Nanobody replacements against a Ruminococcus DUF960 protein

The starting design was a 124-residue nanobody modelled against a DUF960 domain-containing protein from Ruminococcus.

Target sequence: MFSENRYLTKRIHEELPLFLQLFLWNCIAELPVPKDYLQIFRLSGAGSQQIVLHCQEVPPYEKCYQFAVPFSPVTAKIYVIAEYDANQKPYATMLFAEEY

Starting nanobody: DVQLVESGGGLVQPGGSLRLSCAYSGSISKLYSVDWYRQAPGKERELVAGIFILAGGEADSTNYADSVKGRFTISRDSAKNTVYLQMNSLKPEDTAVYYCNALLESGGRVRNYWGQGTQVTVSS

Folding the sequences together gives this model.
Amino acid sequence: MFSENRYLTKRIHEELPLFLQLFLWNCIAELPVPKDYLQIFRLSGAGSQQIVLHCQEVPPYEKCYQFAVPFSPVTAKIYVIAEYDANQKPYATMLFAEEY
Amino acid sequence: DVQLVESGGGLVQPGGSLRLSCAYSGSISKLYSVDWYRQAPGKERELVAGIFILAGGEADSTNYADSVKGRFTISRDSAKNTVYLQMNSLKPEDTAVYYCNALLESGGRVRNYWGQGTQVTVSS
């Protein structure tokens, strides 16, 4: 479950603007279909605008967002992965894809 | 079809207070954030305060420019479709046109929307 124990890697915390962190969590929370354990975000820039492509494999889903931001647009591939800890509690971690 | 209307600006003495309102209306399926910007004559538009609406009933996330921290407070009344900027301890340097900017979804598109602005003048 993505809504409870939310974690960030050190790189996400230090390198991804807080606005985008919050935006990505909200994309997952507002998913209109059952949530896959792997949520994929492809971030890119178009001039001064931020592009965010959110997708998952099962069930298939994708949505593209484009909007102005008060920071330099970020180019990155980001995963949010749902897992269970040793006490069978669900948690999710946001990380850059190269950290996986 | 989406409209943002700012109000509450005016003339005030240094040390005074004003409360700005940003009322949003139209076919809005999701509101993500509302920010206040300001632009003084001859200067670039700058971010003043922002509120990010978190899903699932979590408390909104707020942020402020260093120049206004402790003096300005952003808040939201979702029942009234309005975001407020409470401005206390106003200084002449706060004189500017204040604009609200909303990031929201309408017609299946997520876009930024701007109001027309409201003038704040702080003068002795």
């Amino acid at each position: 479950m993505f809504s409870e124990n939310r974690y960030l890697t050190k790189r996400i915390h230090e390198e991804l603007p807080l606005f985008l962190q919050l935006f990505l969590w909200n994309c997952i929370a507002e998913l209109p279909v059952p949530k896959d354990y792997l949520q994929i975000f492809r971030l890119s820039g178009a001039g001064s605008q931020q592009i965010v492509l959110h997708c998952q494999e099962v069930p298939p889903y994708e949505k593209c967002y484009q909007f102005a931001v008060p920071f330099s647009p970020v180019t990155a591939k980001i995963y949010v992965i749902a897992e269970y800890d040793a006490n069978q509690k669900p948690y999710a971690t946001m990380l850059f894809a190269e950290e996986y | 079809d989406v409209q943002l209307v700012e109000s509450g600006g005016g003339l005030v003495q240094p040390g005074g207070s004003l409360r700005l309102s940003c009322a949003y209306s139209g076919s809005i399926s999701k509101l993500y954030s509302v920010d206040w910007y300001r632009q003084a004559p001859g200067k670039e538009r700058e971010l003043v305060a922002g509120i990010f609406i978190l899903a699932g009933g979590e408390a909104d996330s707020t942020n402020y420019a260093d120049s206004v921290k402790g003096r300005f407070t952003i808040s939201r009344d979702s029942a009234k479709n309005t975001v407020y900027l409470q401005m206390n301890s106003l200084k002449p340097e706060d004189t500017a046109v204040y604009y609200c900017n909303a990031l929201l979804e309408s017609g299946g598109r997520v876009r930024n929307y701007w109001g027309q602005g409201t003038q704040v003048t702080v003068s002795s």

Residues are numbered sequentially along each chain, without an antibody numbering scheme. All structures and binding outcomes were computed predictions, and none was measured.

The nanobody's CDR1 and CDR2 lay against a target helix bearing Phe19, Leu22, Phe23, Asn26 and Glu30, with CDR2 also reaching Arg6. CDR3 touched the same helix and ran along the target's strand from Lys63 to Phe67, ending at Ala68. Each round made replacements in the nanobody and compared the result with the baseline, the best design so far.

Round 1. E105R sent computed binding down sharply. The binder's Glu105, in CDR3, had formed a salt bridge with the target's Lys63, and the variant had no reliable pose. Arginine probably turned an attraction into a repulsion between positive charges. The starting design remained the baseline.

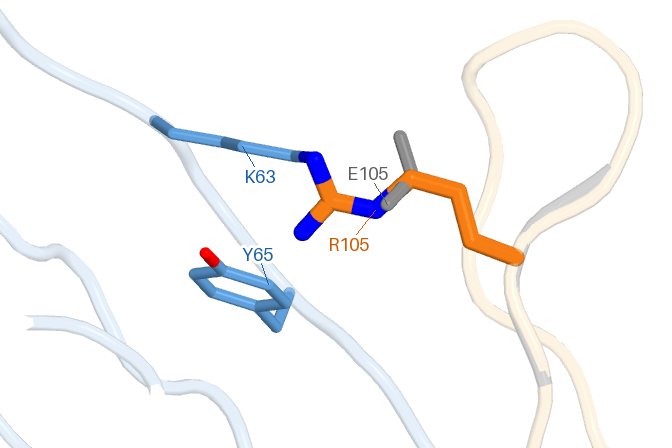
E105R near target Lys63 and Tyr65, with the variant laid onto the earlier pose; close-ups show old side chains gray, new ones orange and target residues blue. These views use one predicted model apiece and draw its polar contacts as dashes; the text counts only contacts that most of the models share.

Round 2. With R111K, computed binding was essentially unchanged. In CDR3, Arg111 had only grazed the target's Gln66, and lysine grazed Gln66 and Phe67. Keeping the charge at such a marginal position apparently mattered little, and the replacement was not adopted.

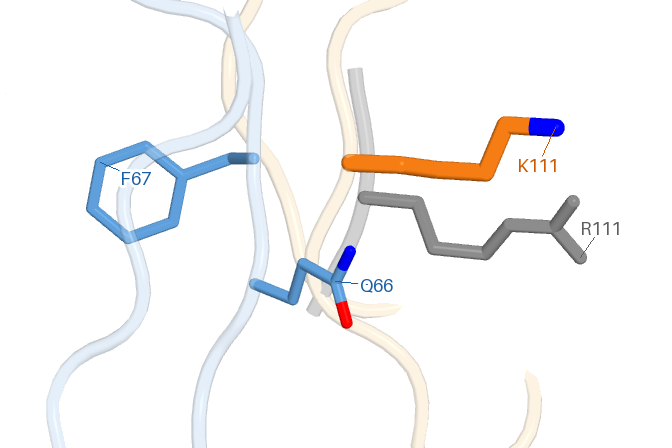
R111K beside target Gln66 and Phe67.

Round 3. F52I brought computed binding down. Phe52 in CDR2 had nestled against the target's Phe19, Leu22, Phe23 and Asn26, whereas the variant could not be placed with confidence. Isoleucine is also hydrophobic, but probably could not cover this helical surface as a broad, flat ring did. Phe52 stayed.

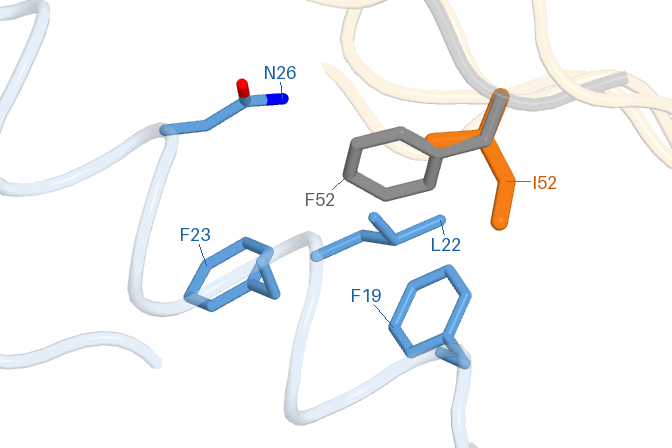
F52I among target Phe19, Leu22, Phe23 and Asn26.

Round 4. Computed binding went down steeply with S33N and L103F. Ser33 in CDR1 had brushed the target's Phe19, while Leu103 in CDR3 had rested against Phe19, Phe23 and Phe67. No dependable pose emerged. A larger ring may have crowded that aromatic cluster, though either replacement could have been responsible. Both were dropped.

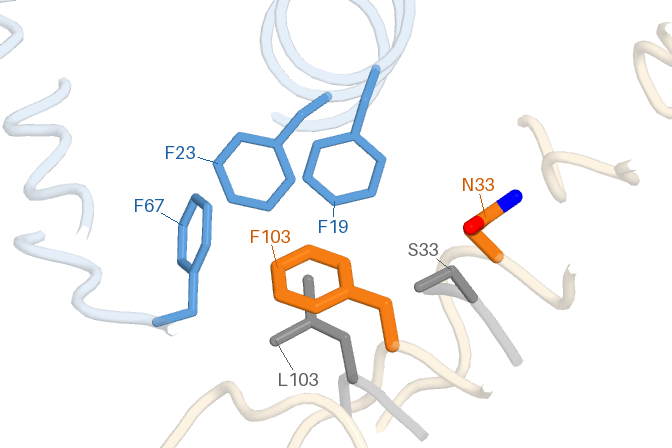
L103F and S33N with target Phe19, Phe23 and Phe67.

Round 5. N112S drove computed binding far down. The binder's Asn112, in CDR3, had leaned on the target's Ala68 and hydrogen-bonded to its backbone. The variant's placement was uncertain, but serine may have been too short to make that bond. Asparagine was retained.

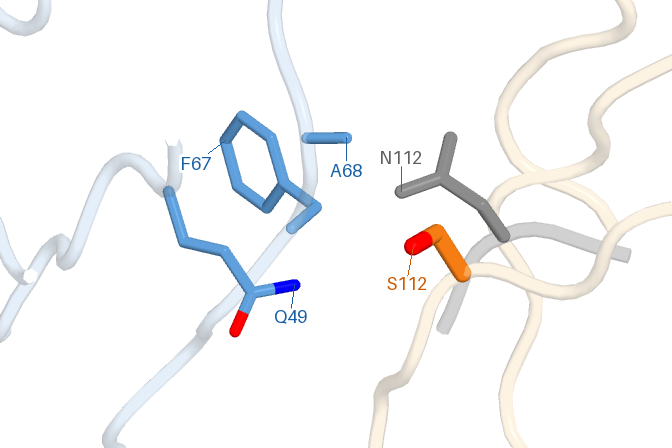
N112S near target Gln49, Phe67 and Ala68.

Round 6. F52N and L54R together took computed binding a long way down. Both sat in CDR2, where Phe52 had covered the target's hydrophobic helical patch and Leu54 had contacted Leu22. Two polar side chains replaced nonpolar ones, and no trustworthy pose remained. This round alone could not separate their effects, and the pair was discarded.

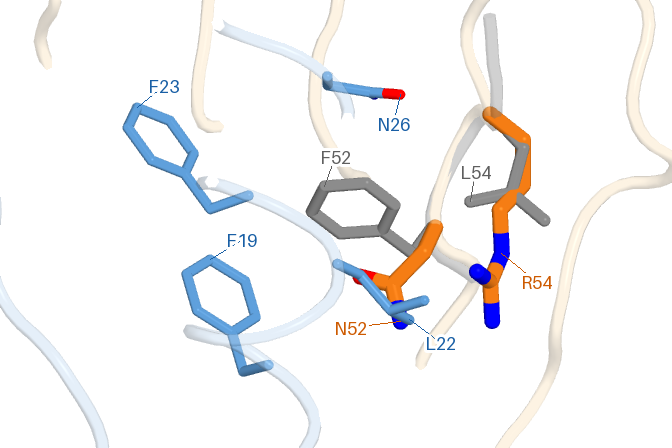
F52N and L54R laid onto the earlier pose, by target Phe19, Leu22, Phe23 and Asn26.

Round 7. Under S33Y and N112W, computed binding went down. Bulky rings replaced the binder's small Ser33, near target Phe19, and Asn112, which had bonded to the backbone of target Ala68. The model settled on no clear pose. Crowding or loss of that bond were plausible causes, and neither replacement was kept.

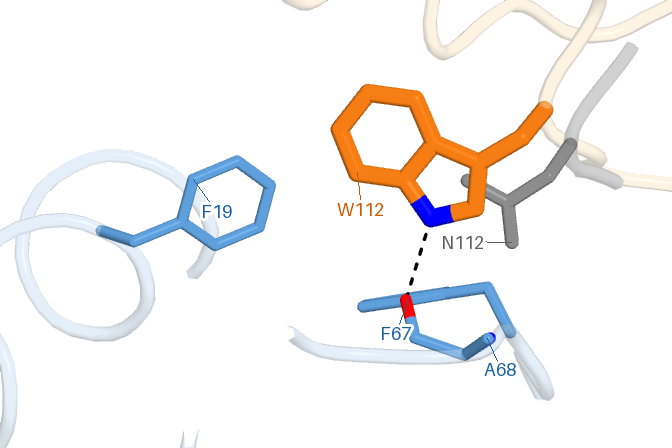
N112W near target Phe19, Phe67 and Ala68.

Round 8. A55G with N112Q pushed computed binding down heavily. Ala55 in CDR2 had touched the target's Glu30 and made a backbone hydrogen bond to Asn26. Glycine may have loosened that loop, or the longer glutamine may have misplaced the amide that had bonded to target Ala68. With no reliable pose to consult, the cause stayed open. The baseline held.

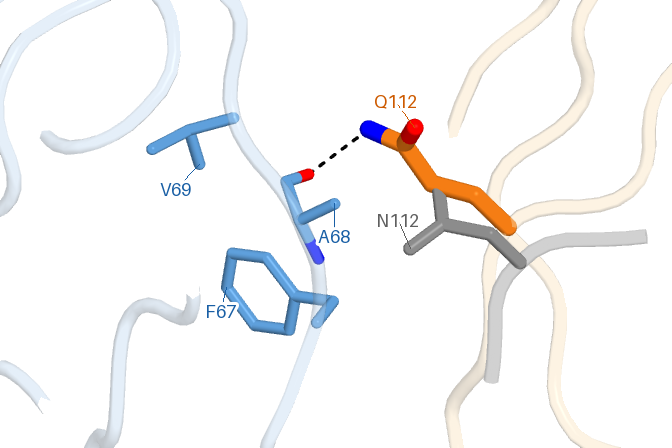
N112Q beside target Phe67, Ala68 and Val69.

Round 9. Computed binding went far down after Y32S and E58P. Tyr32 in CDR1 had lain against the target's Phe23, and Glu58 in CDR2 had formed a salt bridge with Arg6. The variant lacked a credible pose, perhaps because serine removed the ring or because proline constrained the loop. Both were set aside.

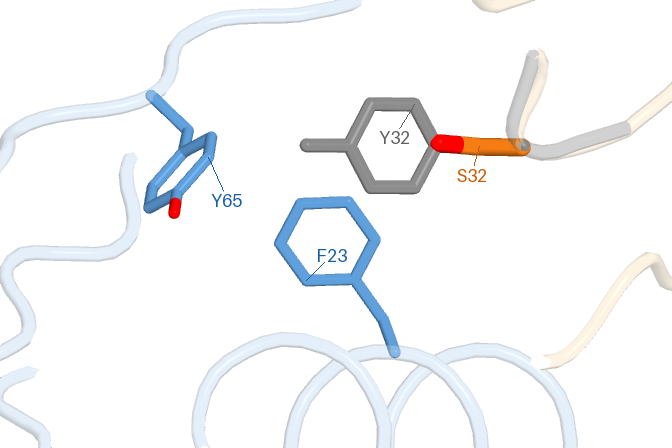
Y32S laid onto the earlier pose, near target Phe23 and Tyr65.

Round 10. E58L plus V110I sent computed binding down markedly, leaving the pose unresolved. Leucine offered no polar group to the target's Arg6, while isoleucine added bulk where CDR3's Val110 had fitted against target Tyr65. Either might have done the damage, and the baseline was unchanged.

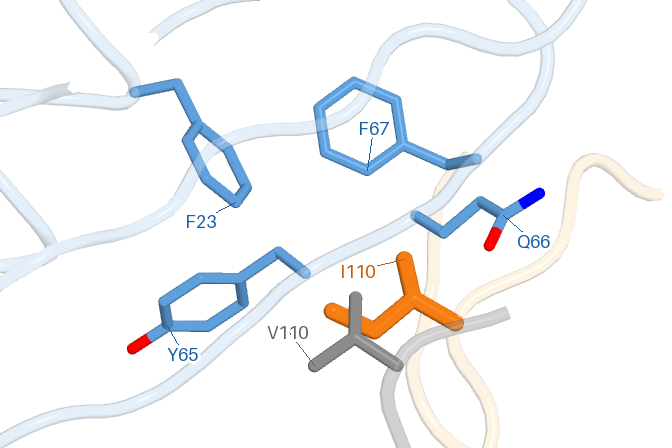
V110I among target Phe23, Tyr65, Gln66 and Phe67.

Round 11. With L103P, computed binding went down sharply. The binder's Leu103 had reached three target phenylalanines, Phe19, Phe23 and Phe67, and no convincing pose survived its removal. Proline has less reach and restricts the backbone, so it probably spoiled the fit or the shape of CDR3. Leucine stayed.

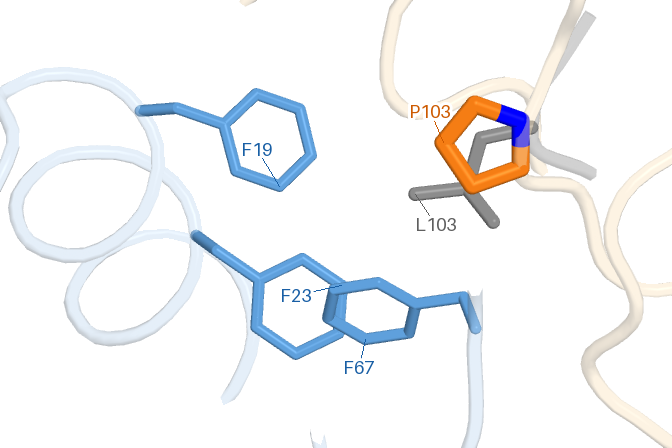
L103P facing target Phe19, Phe23 and Phe67.

Round 12. L54R on its own moved computed binding up. The binder's Leu54 had rested on target Leu22, whereas arginine only skimmed Asn26, so the contacts did not explain the gain. The result did point to F52N as the likely culprit in round 6. This variant became the baseline.

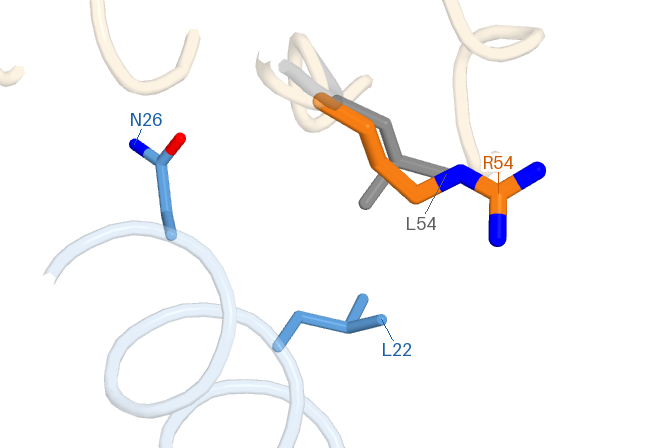
L54R near target Leu22 and Asn26.

Round 13. Computed binding went up with R109T. Neither arginine nor threonine at this CDR3 position made a consistent contact with the target. Any benefit was presumably indirect, perhaps through loop shape or reduced positive charge. Thr109 joined Arg54 in the baseline.

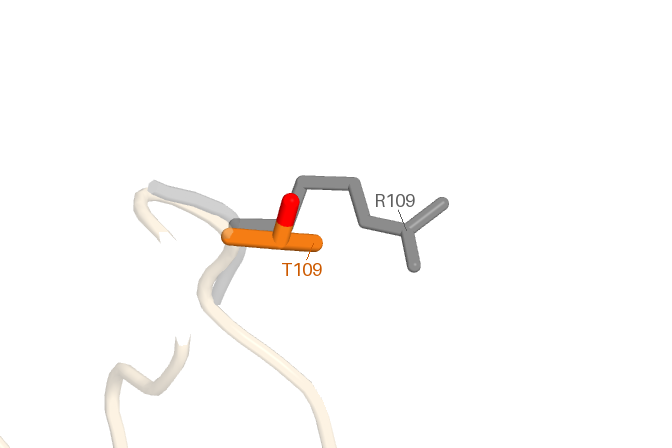
R109T, with no target residue close enough to be drawn.

Round 14. Y32F and E58Y took computed binding up. The binder's Phe32 kept the contact with target Phe23, suggesting that the hydroxyl was dispensable. Tyr58 traded the salt bridge for packing against target Arg6 and a hydrogen bond to the backbone of Ser3. The binder's Ile53 also gained a backbone hydrogen bond to target Asn26, and Arg54 settled against Leu22. Neither replacement could be credited alone, and both were carried forward.

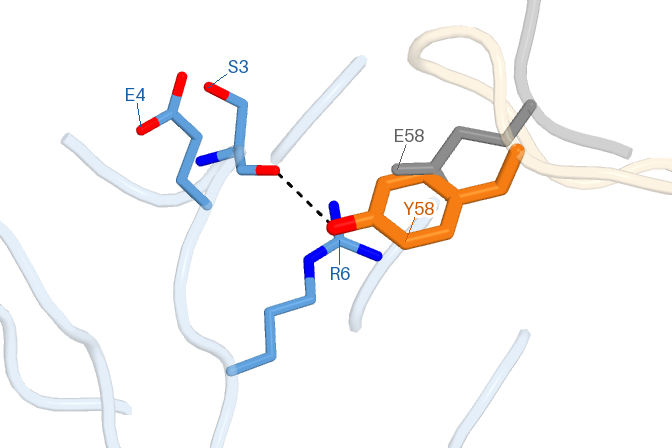
E58Y beside target Ser3, Glu4 and Arg6.

Round 15. With K30R, computed binding went up. In the baseline, CDR1's Lys30 touched the target's Glu30 but no longer formed the salt bridge seen at the start. Arginine restored it and added a hydrogen bond to target Tyr65, though it too lay near the like-charged Lys63. Its longer reach and branched head plausibly served both partners. Elsewhere, the binder's Phe32 and Tyr58 gained packing against target Asn26 and Ser3, respectively, and Gly108 made a backbone hydrogen bond to Lys63. The binder's Leu47 lost contact with target Pro70. Arg30 entered the baseline.

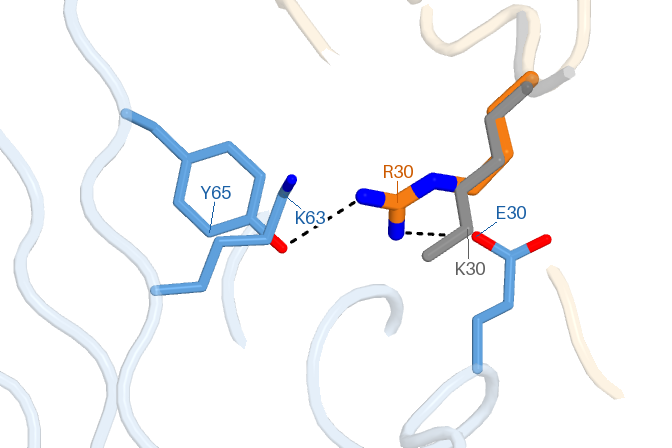
K30R with target Glu30, Lys63 and Tyr65.

Round 16. S33D and Y58S sent computed binding far down. The nanobody adopted a different pose, in which Asp33 formed salt bridges with the target's Arg42 and Lys77, whereas Ser33 had brushed Phe19. Ser58 kept none of tyrosine's contacts with target Ser3 and Arg6. A charge beside the hydrophobic patch, loss of the ring, or both may have disfavored the original pose. The pair was rejected.

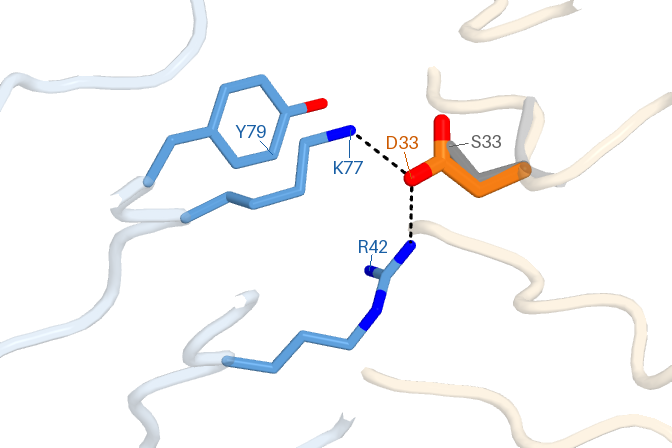
S33D near target Arg42, Lys77 and Tyr79, with the old binder laid onto the new pose.

Round 17. Computed binding went down steeply with F32V and G at position 33 (S33G). The binder's Phe32 had covered target Phe23 and Asn26, and Ser33 had sat at the edge of Phe19. No secure pose was found. Valine may have covered too little of the helix, or glycine may have slackened CDR1. Neither was kept.

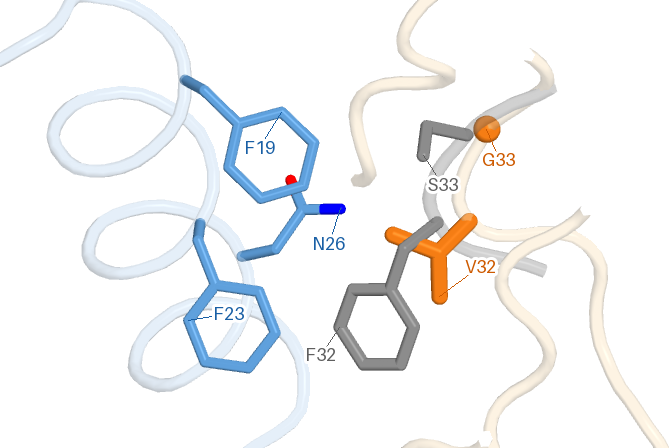
F32V and S33G laid onto the earlier pose, near target Phe19, Phe23 and Asn26.

The best design was the baseline from round 15, carrying K30R, Y32F, L54R, E58Y and R109T. Its computed binding was far above that of the start, and its interface was predicted with confidence.

Final nanobody: DVQLVESGGGLVQPGGSLRLSCAYSGSISRLFSVDWYRQAPGKERELVAGIFIRAGGYADSTNYADSVKGRFTISRDSAKNTVYLQMNSLKPEDTAVYYCNALLESGGTVRNYWGQGTQVTVSS

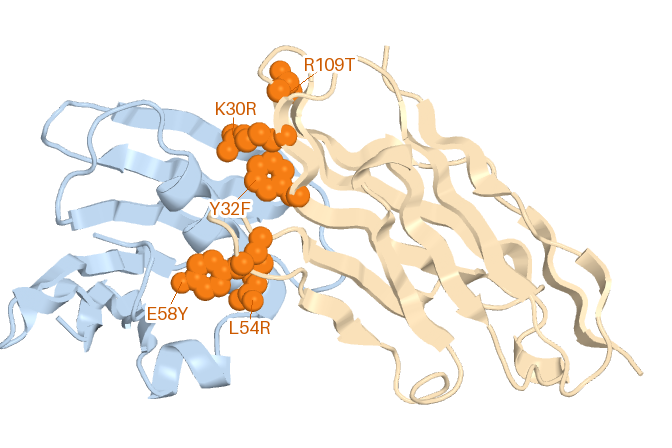
The whole final complex, with the target pale blue, the binder pale orange and side chains that differ from the start as orange spheres.

For this target, the predictions favored close hydrophobic cover of Phe19, Leu22, Phe23 and Phe67, supplied by aromatic rings at binder positions 32 and 52 and leucine at 103. Valine at binder position 110 sat against target Tyr65. Around that core, they favored arginine at 30 for the target's Glu30 and Tyr65, an acid at 105 for Lys63, and asparagine at 112 for the Ala68 backbone. Tyrosine at 58 fitted against target Ser3 and Arg6, while the binder's backbone at 53 and 55 held Asn26. Arginine at 54 and threonine at 109 helped for reasons the contacts left unclear.

The predictions argued against a positive charge at binder position 105, a smaller side chain at 52, proline at 103 and a change of length at 112. Shrinking the rings at 32 or 58 and replacing Ser33 also fared badly, although those replacements were only tried alongside others.